User: A phenylalanine sits among the strands of this site on a bacterial WYL domain-containing protein. How does a nanobody meet it?

Target: MNYQILDTIKQAARSRQVLRIIYIEKDGTSEGWRYVEPYSFSKDEGEQGLFAWDRAKNGIRRFFIDRISQAEISSETYTPRYQIEIL

Starting nanobody: QVQLVESGGGLVQPGRSLRLSCAASGYKGPILYMAWYRQAPGKQRELVASIDILGDTKYADSVKGRFTISRDNGKNTVYLQMNSLKPEDTAVYYCNVRSSEYWGQGTQVTVSS

A model of the two together, with the target as the first chain:
């Protein structure tokens, strides 16, 4: 577990700030930086996930936190589409 | 303010079925993740089943094959279908939205001859 990335996600959600991430797909590929709106965490089969709205794909998605290689808070804020459940 | 209301509990004989409901109000958008927990007297509260916004479900080993969690996309309502009930399923059943400390008052399920 990368606790610095986890803390960055929590800060973004608490302040309703858009987060940009590098996500490594299961096959090892990446679409580069993606802008996401974080909402909630999940635990699923031993992996902790993040439910976040992917702005480029216009949809909610689960991102497994261990596959997030980089996370940065952007200067943009968002109006929540879902209940923010990250404390 | 988020409010969760459980219903559908009761007293039934072993082998019978019950359907529990959890209606959410004040929740922003569709429920992202909801879980059913249960607590029997003198025992710790335990996870029974969960469902998320993507439709993925998880079940405790003790209820697999007998219980089914589902959701109504139009009503922010989730259900627990409990088939083949056993005396060990006797408990107060609670719904809970993940990171929220909000819990309803629960609904009693009693399975007894």
């Amino acid at each position: 577990m990368n606790y610095q990335i986890l803390d960055t996600i929590k800060q973004a959600a608490r302040s309703r700030q858009v987060l940009r991430i590098i996500y490594i797909e299961k096959d090892g590929t990446s679409e580069g930086w993606r802008y996401v709106e974080p909402y909630s965490f999940s635990k699923d089969e031993g992996e902790q996930g993040l439910f976040a709205w992917d702005r480029a794909k216009n949809g909610i998605r689960r991102f497994f936190i261990d596959r997030i290689s980089q996370a940065e808070i952007s200067s943009e804020t968002y109006t929540p589409r879902y209940q923010i459940e990250i404390l | 303010q988020v409010q969760l209301v459980e219903s559908g509990g009761g007293l039934v004989q072993p082998g019978r079925s019950l359907r529990l409901s959890c209606a959410a109000s004040g929740y922003k958008g569709p429920i992202l993740y909801m879980a059913w927990y249960r607590q029997a007297p003198g025992k710790q509260r335990e996870l029974v089943a969960s469902i998320d916004i993507l439709g993925d479900t998880k079940y405790a080993d003790s209820v697999k094959g007998r219980f089914t969690i589902s959701r109504d996309n139009g009503k922010n309502t989730v259900y627990l279908q409990m088939n083949s009930l056993k005396p060990e399923d006797t408990a107060v059943y609670y719904c809970n939205v993940r990171s929220s400390e909000y819990w309803g008052q629960g609904t009693q399920v009693t399975v007894s001859s």

Advisor: That residue, the target's Phe51, lies against the binder's Asp52, Ile53 and Leu54 in CDR2. CDR1 reaches the target loop around Tyr82, while CDR3 touches Phe41, Ser42 and Glu85. Numbering is sequential along each chain, not by an antibody scheme. All structures and binding outcomes here are computed, not measured.

User: What does the first candidate do, with methionine in place of Pro30 and isoleucine in place of Leu32 in CDR1?

Advisor: It is predicted to improve binding and becomes the running best. Ile32 keeps leucine's contacts with the target's Tyr39, Ser40, Ile60 and Tyr82 and adds Phe51, while Met30 only grazes Tyr82, where proline rested. Isoleucine may fit this largely hydrophobic patch better, though the mutations aren't tested separately.

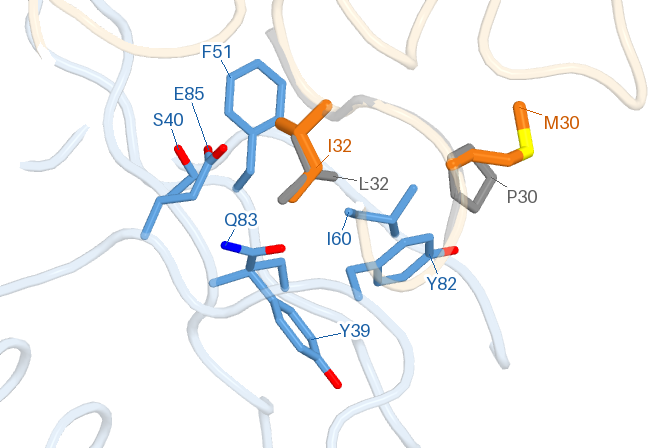
Ile32 and Met30 near the target's Tyr39, Phe51, Ile60 and Tyr82, with old side chains gray, new ones orange and target residues blue. Dashes in these pictures mark polar contacts in a single prediction; the description keeps to bonds found in a majority of the models.

User: And isoleucine in place of Leu54, with glutamine in place of Arg98 in CDR3?

Advisor: The pair is predicted to impair binding severely and is dropped. Leu54 lies against the target's Phe51 and Ile60, and Arg98 against Lys43 and Glu85. The mutant can't be placed reliably, so there are no new contacts to explain the loss.

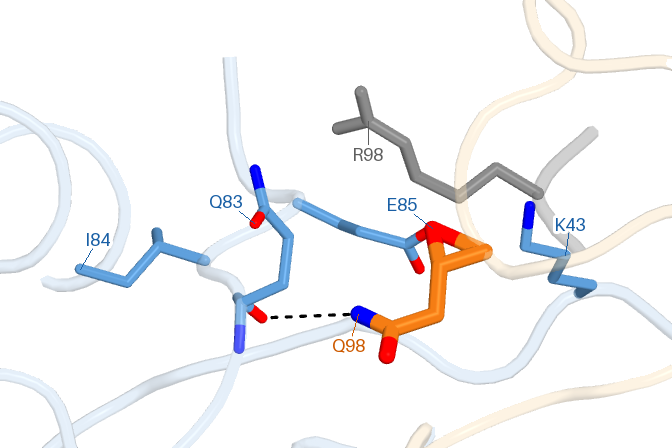
Glutamine in place of Arg98, near the target's Lys43 and Glu85.

User: What about threonine in place of Leu54?

Advisor: That is predicted to impair binding, so leucine stays. Threonine only brushes the target's Phe51 and Arg62, and loses Ile60. It is probably too short and polar to cover the aromatic ring.

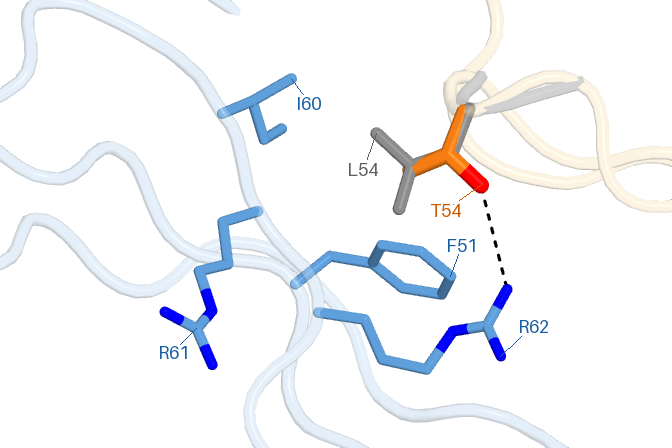
Threonine in place of Leu54, near the target's Phe51, Ile60 and Arg62.

User: Leucine in place of both Ile53 and Asp56 in CDR2?

Advisor: Predicted binding is greatly impaired, and neither is kept. Ile53 nestles against the target's Phe51, Ile60 and Tyr82, and Asp56 forms a salt bridge with Arg62. Leucine cannot supply that charge, but with no trustworthy model of the complex, the cause stays open.

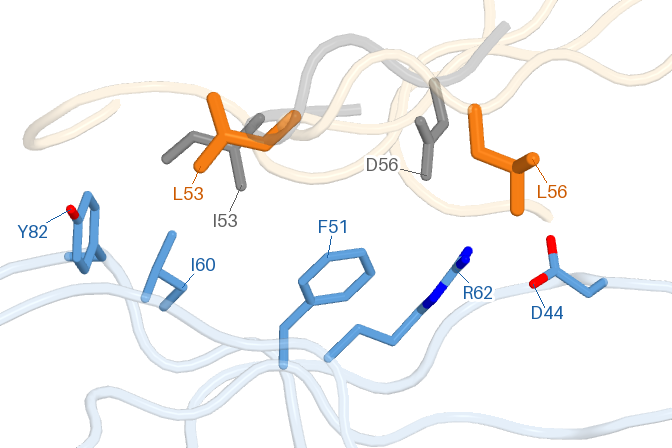
Leucines in place of Ile53 and Asp56, near the target's Phe51, Ile60 and Arg62.

User: How does histidine in place of Tyr33 in CDR1 fare?

Advisor: It is predicted to improve binding and joins the running best. Tyrosine has no consistent contact, whereas histidine hydrogen-bonds to the target's Ser40 and the backbone of Phe41, and rests on Ser42 and Phe51. Its compact ring, able to donate and accept hydrogen bonds, seems suited to this polar stretch of strand.

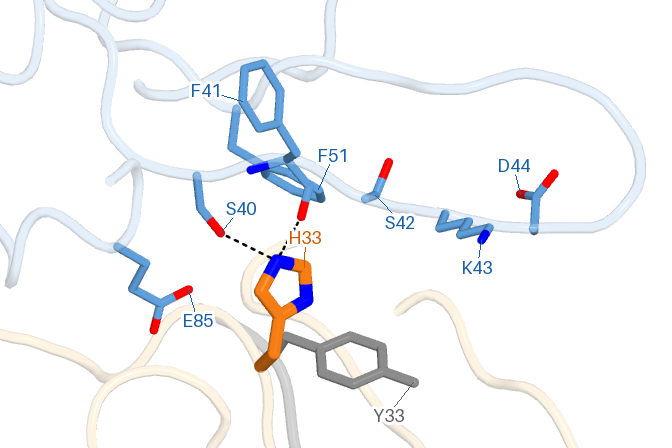
Histidine in place of Tyr33, near the target's Ser40, Phe41, Ser42 and Phe51.

User: Then proline in place of Gly29, also in CDR1, with phenylalanine in place of His33?

Advisor: This candidate is predicted to impair binding sharply and is discarded. Pro29 meets the target's Tyr82, and the backbone bond to Gln83 shifts from the binder's Lys28 to Met30. Phe33 still touches Ser42 and Phe51 but loses histidine's hydrogen bonds, a plausible cost, although proline may contribute.

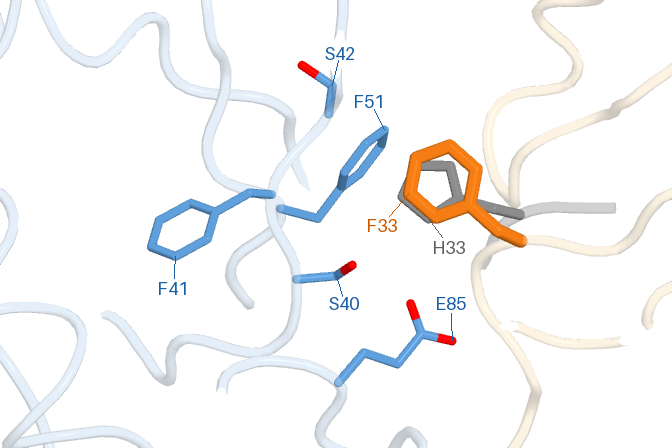
Phenylalanine in place of His33, near the target's Ser40, Phe41 and Phe51.

User: Glutamate in place of Gly29?

Advisor: Binding is predicted to improve, making this the running best. Glycine only skims the target's Arg81; glutamate lies along Pro80 through Gln83 and hydrogen-bonds to Gln83. Met30 takes over Lys28's backbone bond to Gln83, and the backbones of Ile32 and His33 now bond to Glu85. A side chain here apparently helps reseat CDR1.

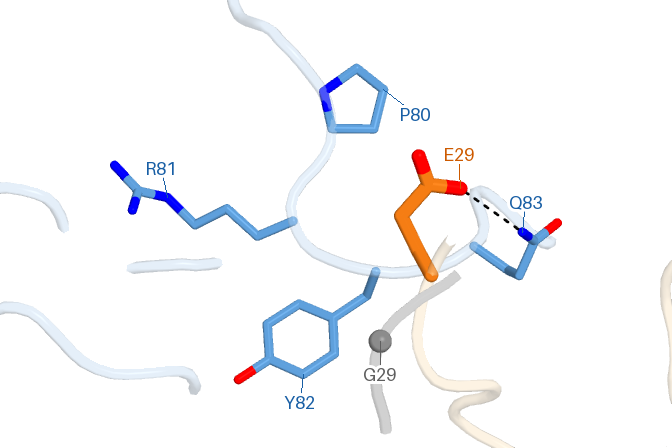
Glutamate in place of Gly29, beside the target's Pro80, Arg81, Tyr82 and Gln83.

User: What of valine in place of Ile53, with proline in place of Asp56?

Advisor: Together they are predicted to impair binding, and both are set aside. Valine keeps isoleucine's partners, but Pro56 loses the salt bridge to the target's Arg62, as does the binder's Asp52. Losing that charge pairing may be the cost, though valine's smaller bulk could matter too.

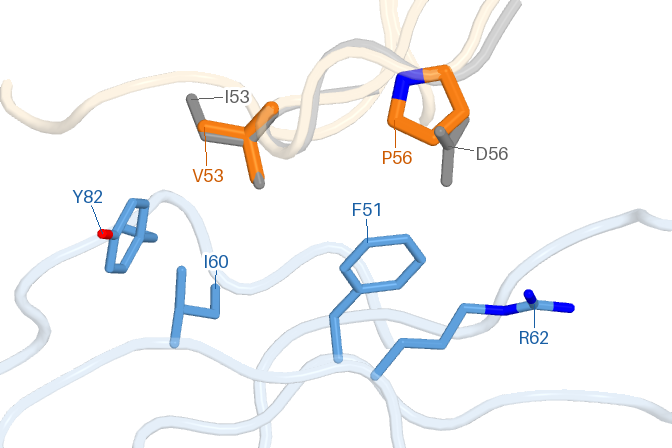
Valine in place of Ile53 and proline in place of Asp56, near the target's Phe51 and Arg62.

User: Isoleucine in place of Leu54, this time with lysine in place of Arg98?

Advisor: This is predicted to impair binding, so the running best stands. Ile54 keeps the target's Phe51 but loses Arg62. Lys98 retains arginine's bond to the Phe41 backbone but gives up Ser40, Lys43 and Glu85. Either loss could be responsible.

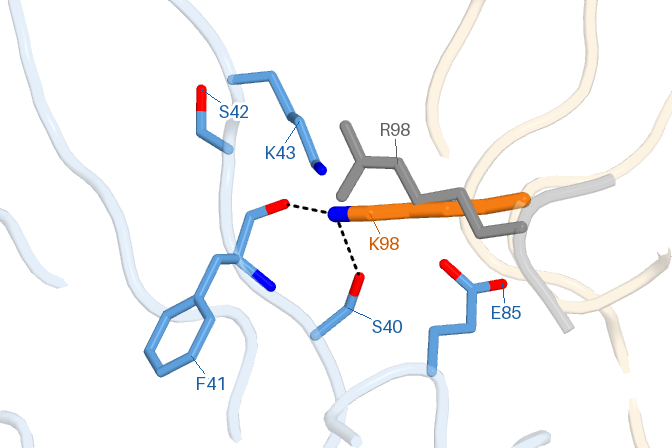
Lysine in place of Arg98, near the target's Ser40, Phe41, Lys43 and Glu85.

User: Tyrosine in place of both Glu29 and His33?

Advisor: The prediction is impaired binding, and neither carries forward. Tyr29 covers the same target loop without the hydrogen bond to Gln83. Tyr33 keeps only the backbone bond to Glu85, giving up Phe51 and the side-chain bonds to Ser40 and Glu85.

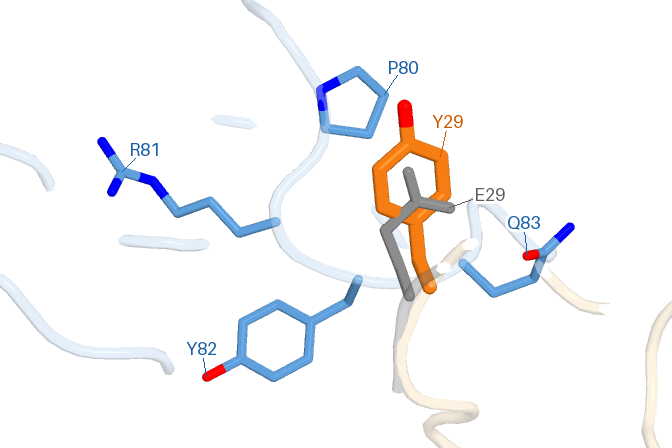
Tyrosine in place of Glu29, beside the target's Pro80, Arg81, Tyr82 and Gln83.

User: In CDR3, alanine in place of Arg98 and leucine in place of Ser99?

Advisor: These are predicted to improve binding, and both enter the running best. Ala98 still touches the target's Glu85, shedding arginine's hydrogen bonds but also a positive charge close to Lys43. Where serine grazes Gln83, Leu99 grazes Ser40, Phe41 and Glu85. The binder's Ile32 gains Glu85, while Glu29 lets go of Gln83. Relief of charge repulsion may help, but the credit can't be divided.

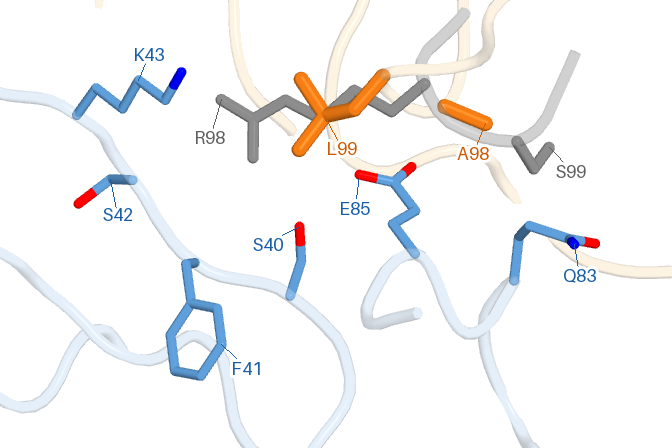
Alanine in place of Arg98 and leucine in place of Ser99, near the target's Phe41, Lys43 and Glu85.

User: Methionine in place of Ile32, with isoleucine in place of Leu54?

Advisor: They are predicted to impair binding heavily and are rejected. Both keep their target partners, so their own contacts don't explain the drop. Elsewhere, the binder's Ile53 loses Ile60 and its Lys58 loses a salt bridge to Asp44, perhaps because the altered shapes disturb CDR2.

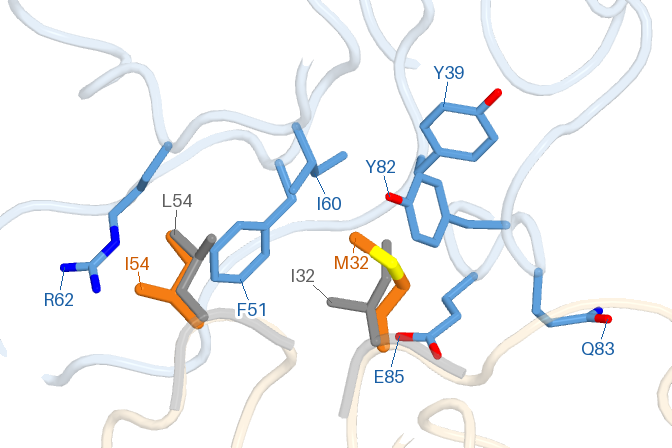
Methionine in place of Ile32 and isoleucine in place of Leu54, near the target's Tyr39, Phe51 and Arg62.

User: Leucine in place of both Lys58 in CDR2 and Ala98?

Advisor: Binding is predicted to be impaired, so both originals stay. Leu58 loses lysine's salt bridge to the target's Asp44 and its bond to the Lys43 backbone. Leu98 touches Glu85 as alanine does; the binder's Ile32 loses Glu85, and Glu29 regains Gln83. The missing lysine is a plausible but unisolated cause.

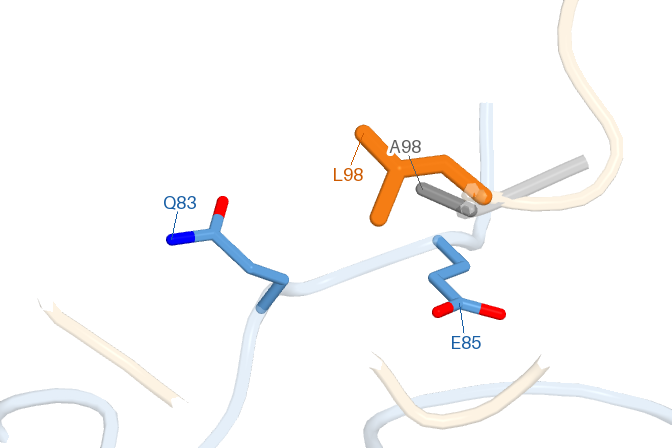
Leucine in place of Ala98, near the target's Gln83 and Glu85.

User: Phenylalanine in place of His33, by itself?

Advisor: It is predicted to impair binding greatly, and histidine stays. Phenylalanine keeps the backbone bond to the target's Glu85 but trades Phe51 for Lys43. Its ring cannot make histidine's hydrogen bonds to Ser40, Phe41 and Glu85, which likely explains the loss.

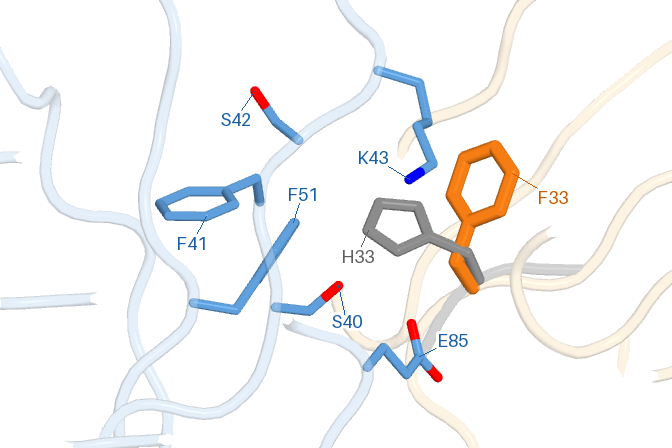
Phenylalanine in place of His33, near the target's Ser40, Phe41, Lys43 and Glu85.

User: Aspartate in place of Leu54?

Advisor: This mutation is predicted to impair binding and is not kept. Aspartate makes only glancing contact with the target's Phe51 and Arg62, with no salt bridge, and the binder's Ile32 and Ile53 both lose Ile60. As with threonine, a short polar group seems a poor substitute for leucine's hydrophobic bulk.

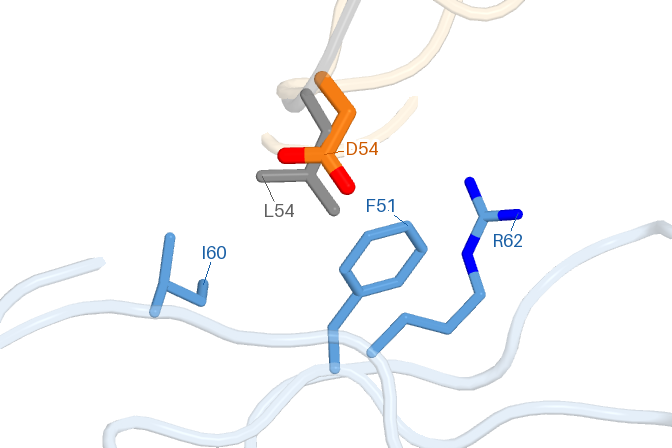
Aspartate in place of Leu54, near the target's Phe51, Ile60 and Arg62.

User: Phenylalanine in place of Glu29?

Advisor: Predicted binding is essentially unchanged, so glutamate remains. Glu29 now rests on the target's Arg81 and Tyr82; phenylalanine adds Pro80 and Gln83, and the binder's Leu54 gains Arg61, to no clear benefit. This suggests the position doesn't need a negative charge.

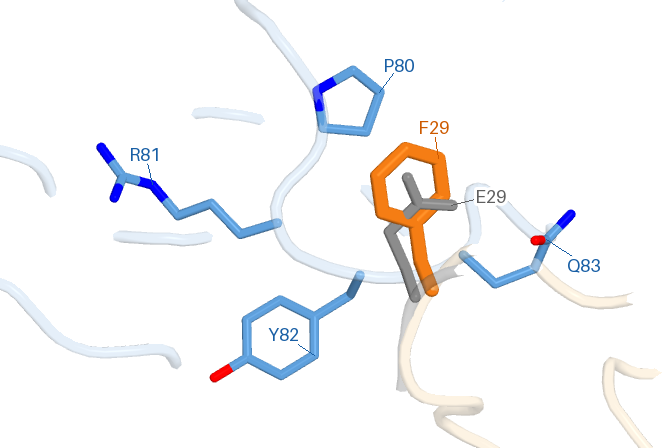
Phenylalanine in place of Glu29, beside the target's Pro80, Arg81, Tyr82 and Gln83.

User: Alanine in place of Leu99?

Advisor: That is predicted to impair binding, so leucine is retained. Alanine touches the target's Lys43 instead of brushing Ser40, Phe41 and Glu85, and the binder's Ile32 loses its snug contact with Glu85. Leucine's light contacts explain little, though its bulk may support CDR1.

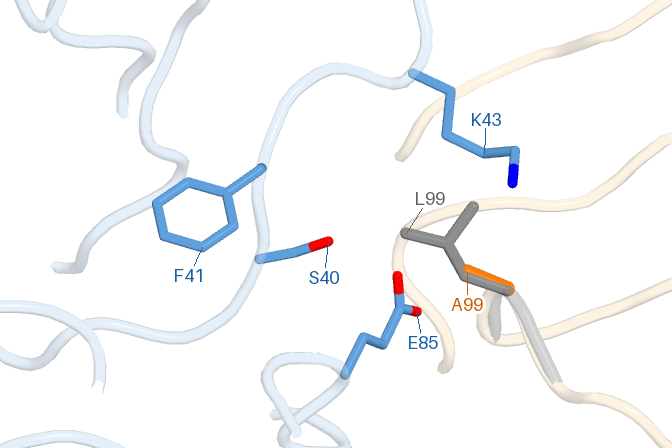
Alanine in place of Leu99, near the target's Ser40, Phe41, Lys43 and Glu85.

User: And tyrosine in place of His33, alone?

Advisor: It is predicted to impair binding and is dropped. Like phenylalanine, tyrosine meets the target's Lys43 and keeps the backbone bond to Glu85, but loses Phe51 and histidine's side-chain hydrogen bonds. Its hydroxyl presumably sits too far out to replace them.

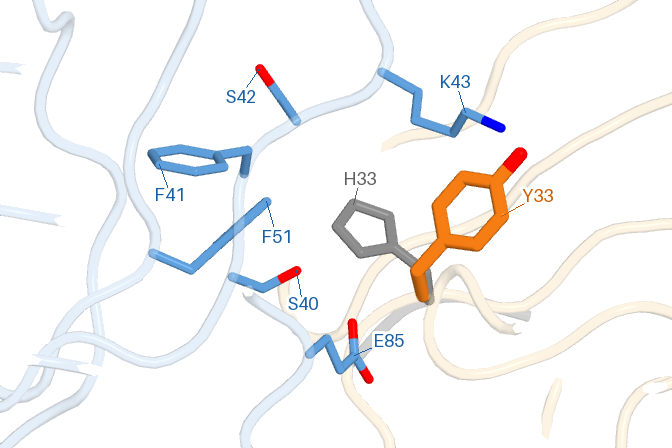
Tyrosine in place of His33, near the target's Ser40, Phe41, Lys43 and Glu85.

User: Which design comes out best overall?

Advisor: The one carrying Glu29, Met30, Ile32, His33, Ala98 and Leu99. It is predicted to bind far better than the start, with a confidently modelled interface.

Final nanobody: QVQLVESGGGLVQPGRSLRLSCAASGYKEMIIHMAWYRQAPGKQRELVASIDILGDTKYADSVKGRFTISRDNGKNTVYLQMNSLKPEDTAVYYCNVALSEYWGQGTQVTVSS

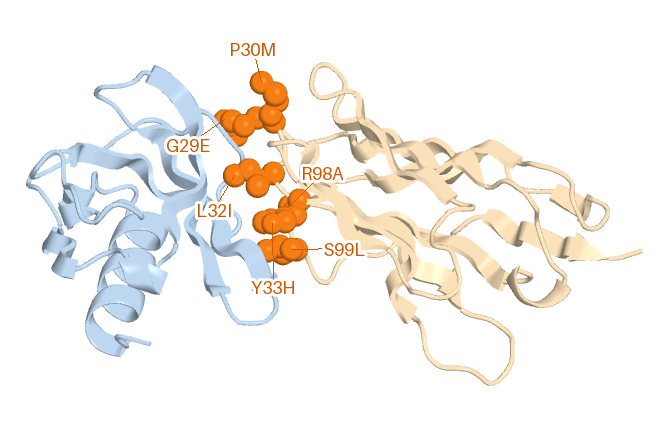
The final complex, target pale blue and binder pale orange, with side chains that differ from the start as orange spheres.

User: So what does this target want from a binder?

Advisor: The predictions favor hydrophobic cover over the target's Phe51, Ile60 and Tyr82, supplied by the binder's Ile32, Ile53 and Leu54. Beside that patch, they favor histidine at binder position 33, bonding to the target's Ser40, Phe41 and Glu85. Position 29 does better with glutamate than glycine, and phenylalanine serves about equally, while Met30's backbone pairs with the target's Gln83. In CDR3, they favor alanine at 98 together with leucine at 99.

They disfavor phenylalanine or tyrosine at 33, short polar residues at 54 and alanine at 99. On the weaker evidence of paired mutations, they also argue against isoleucine at 54 and against removing Asp56 or Lys58, which can form salt bridges with the target's Arg62 and Asp44, respectively.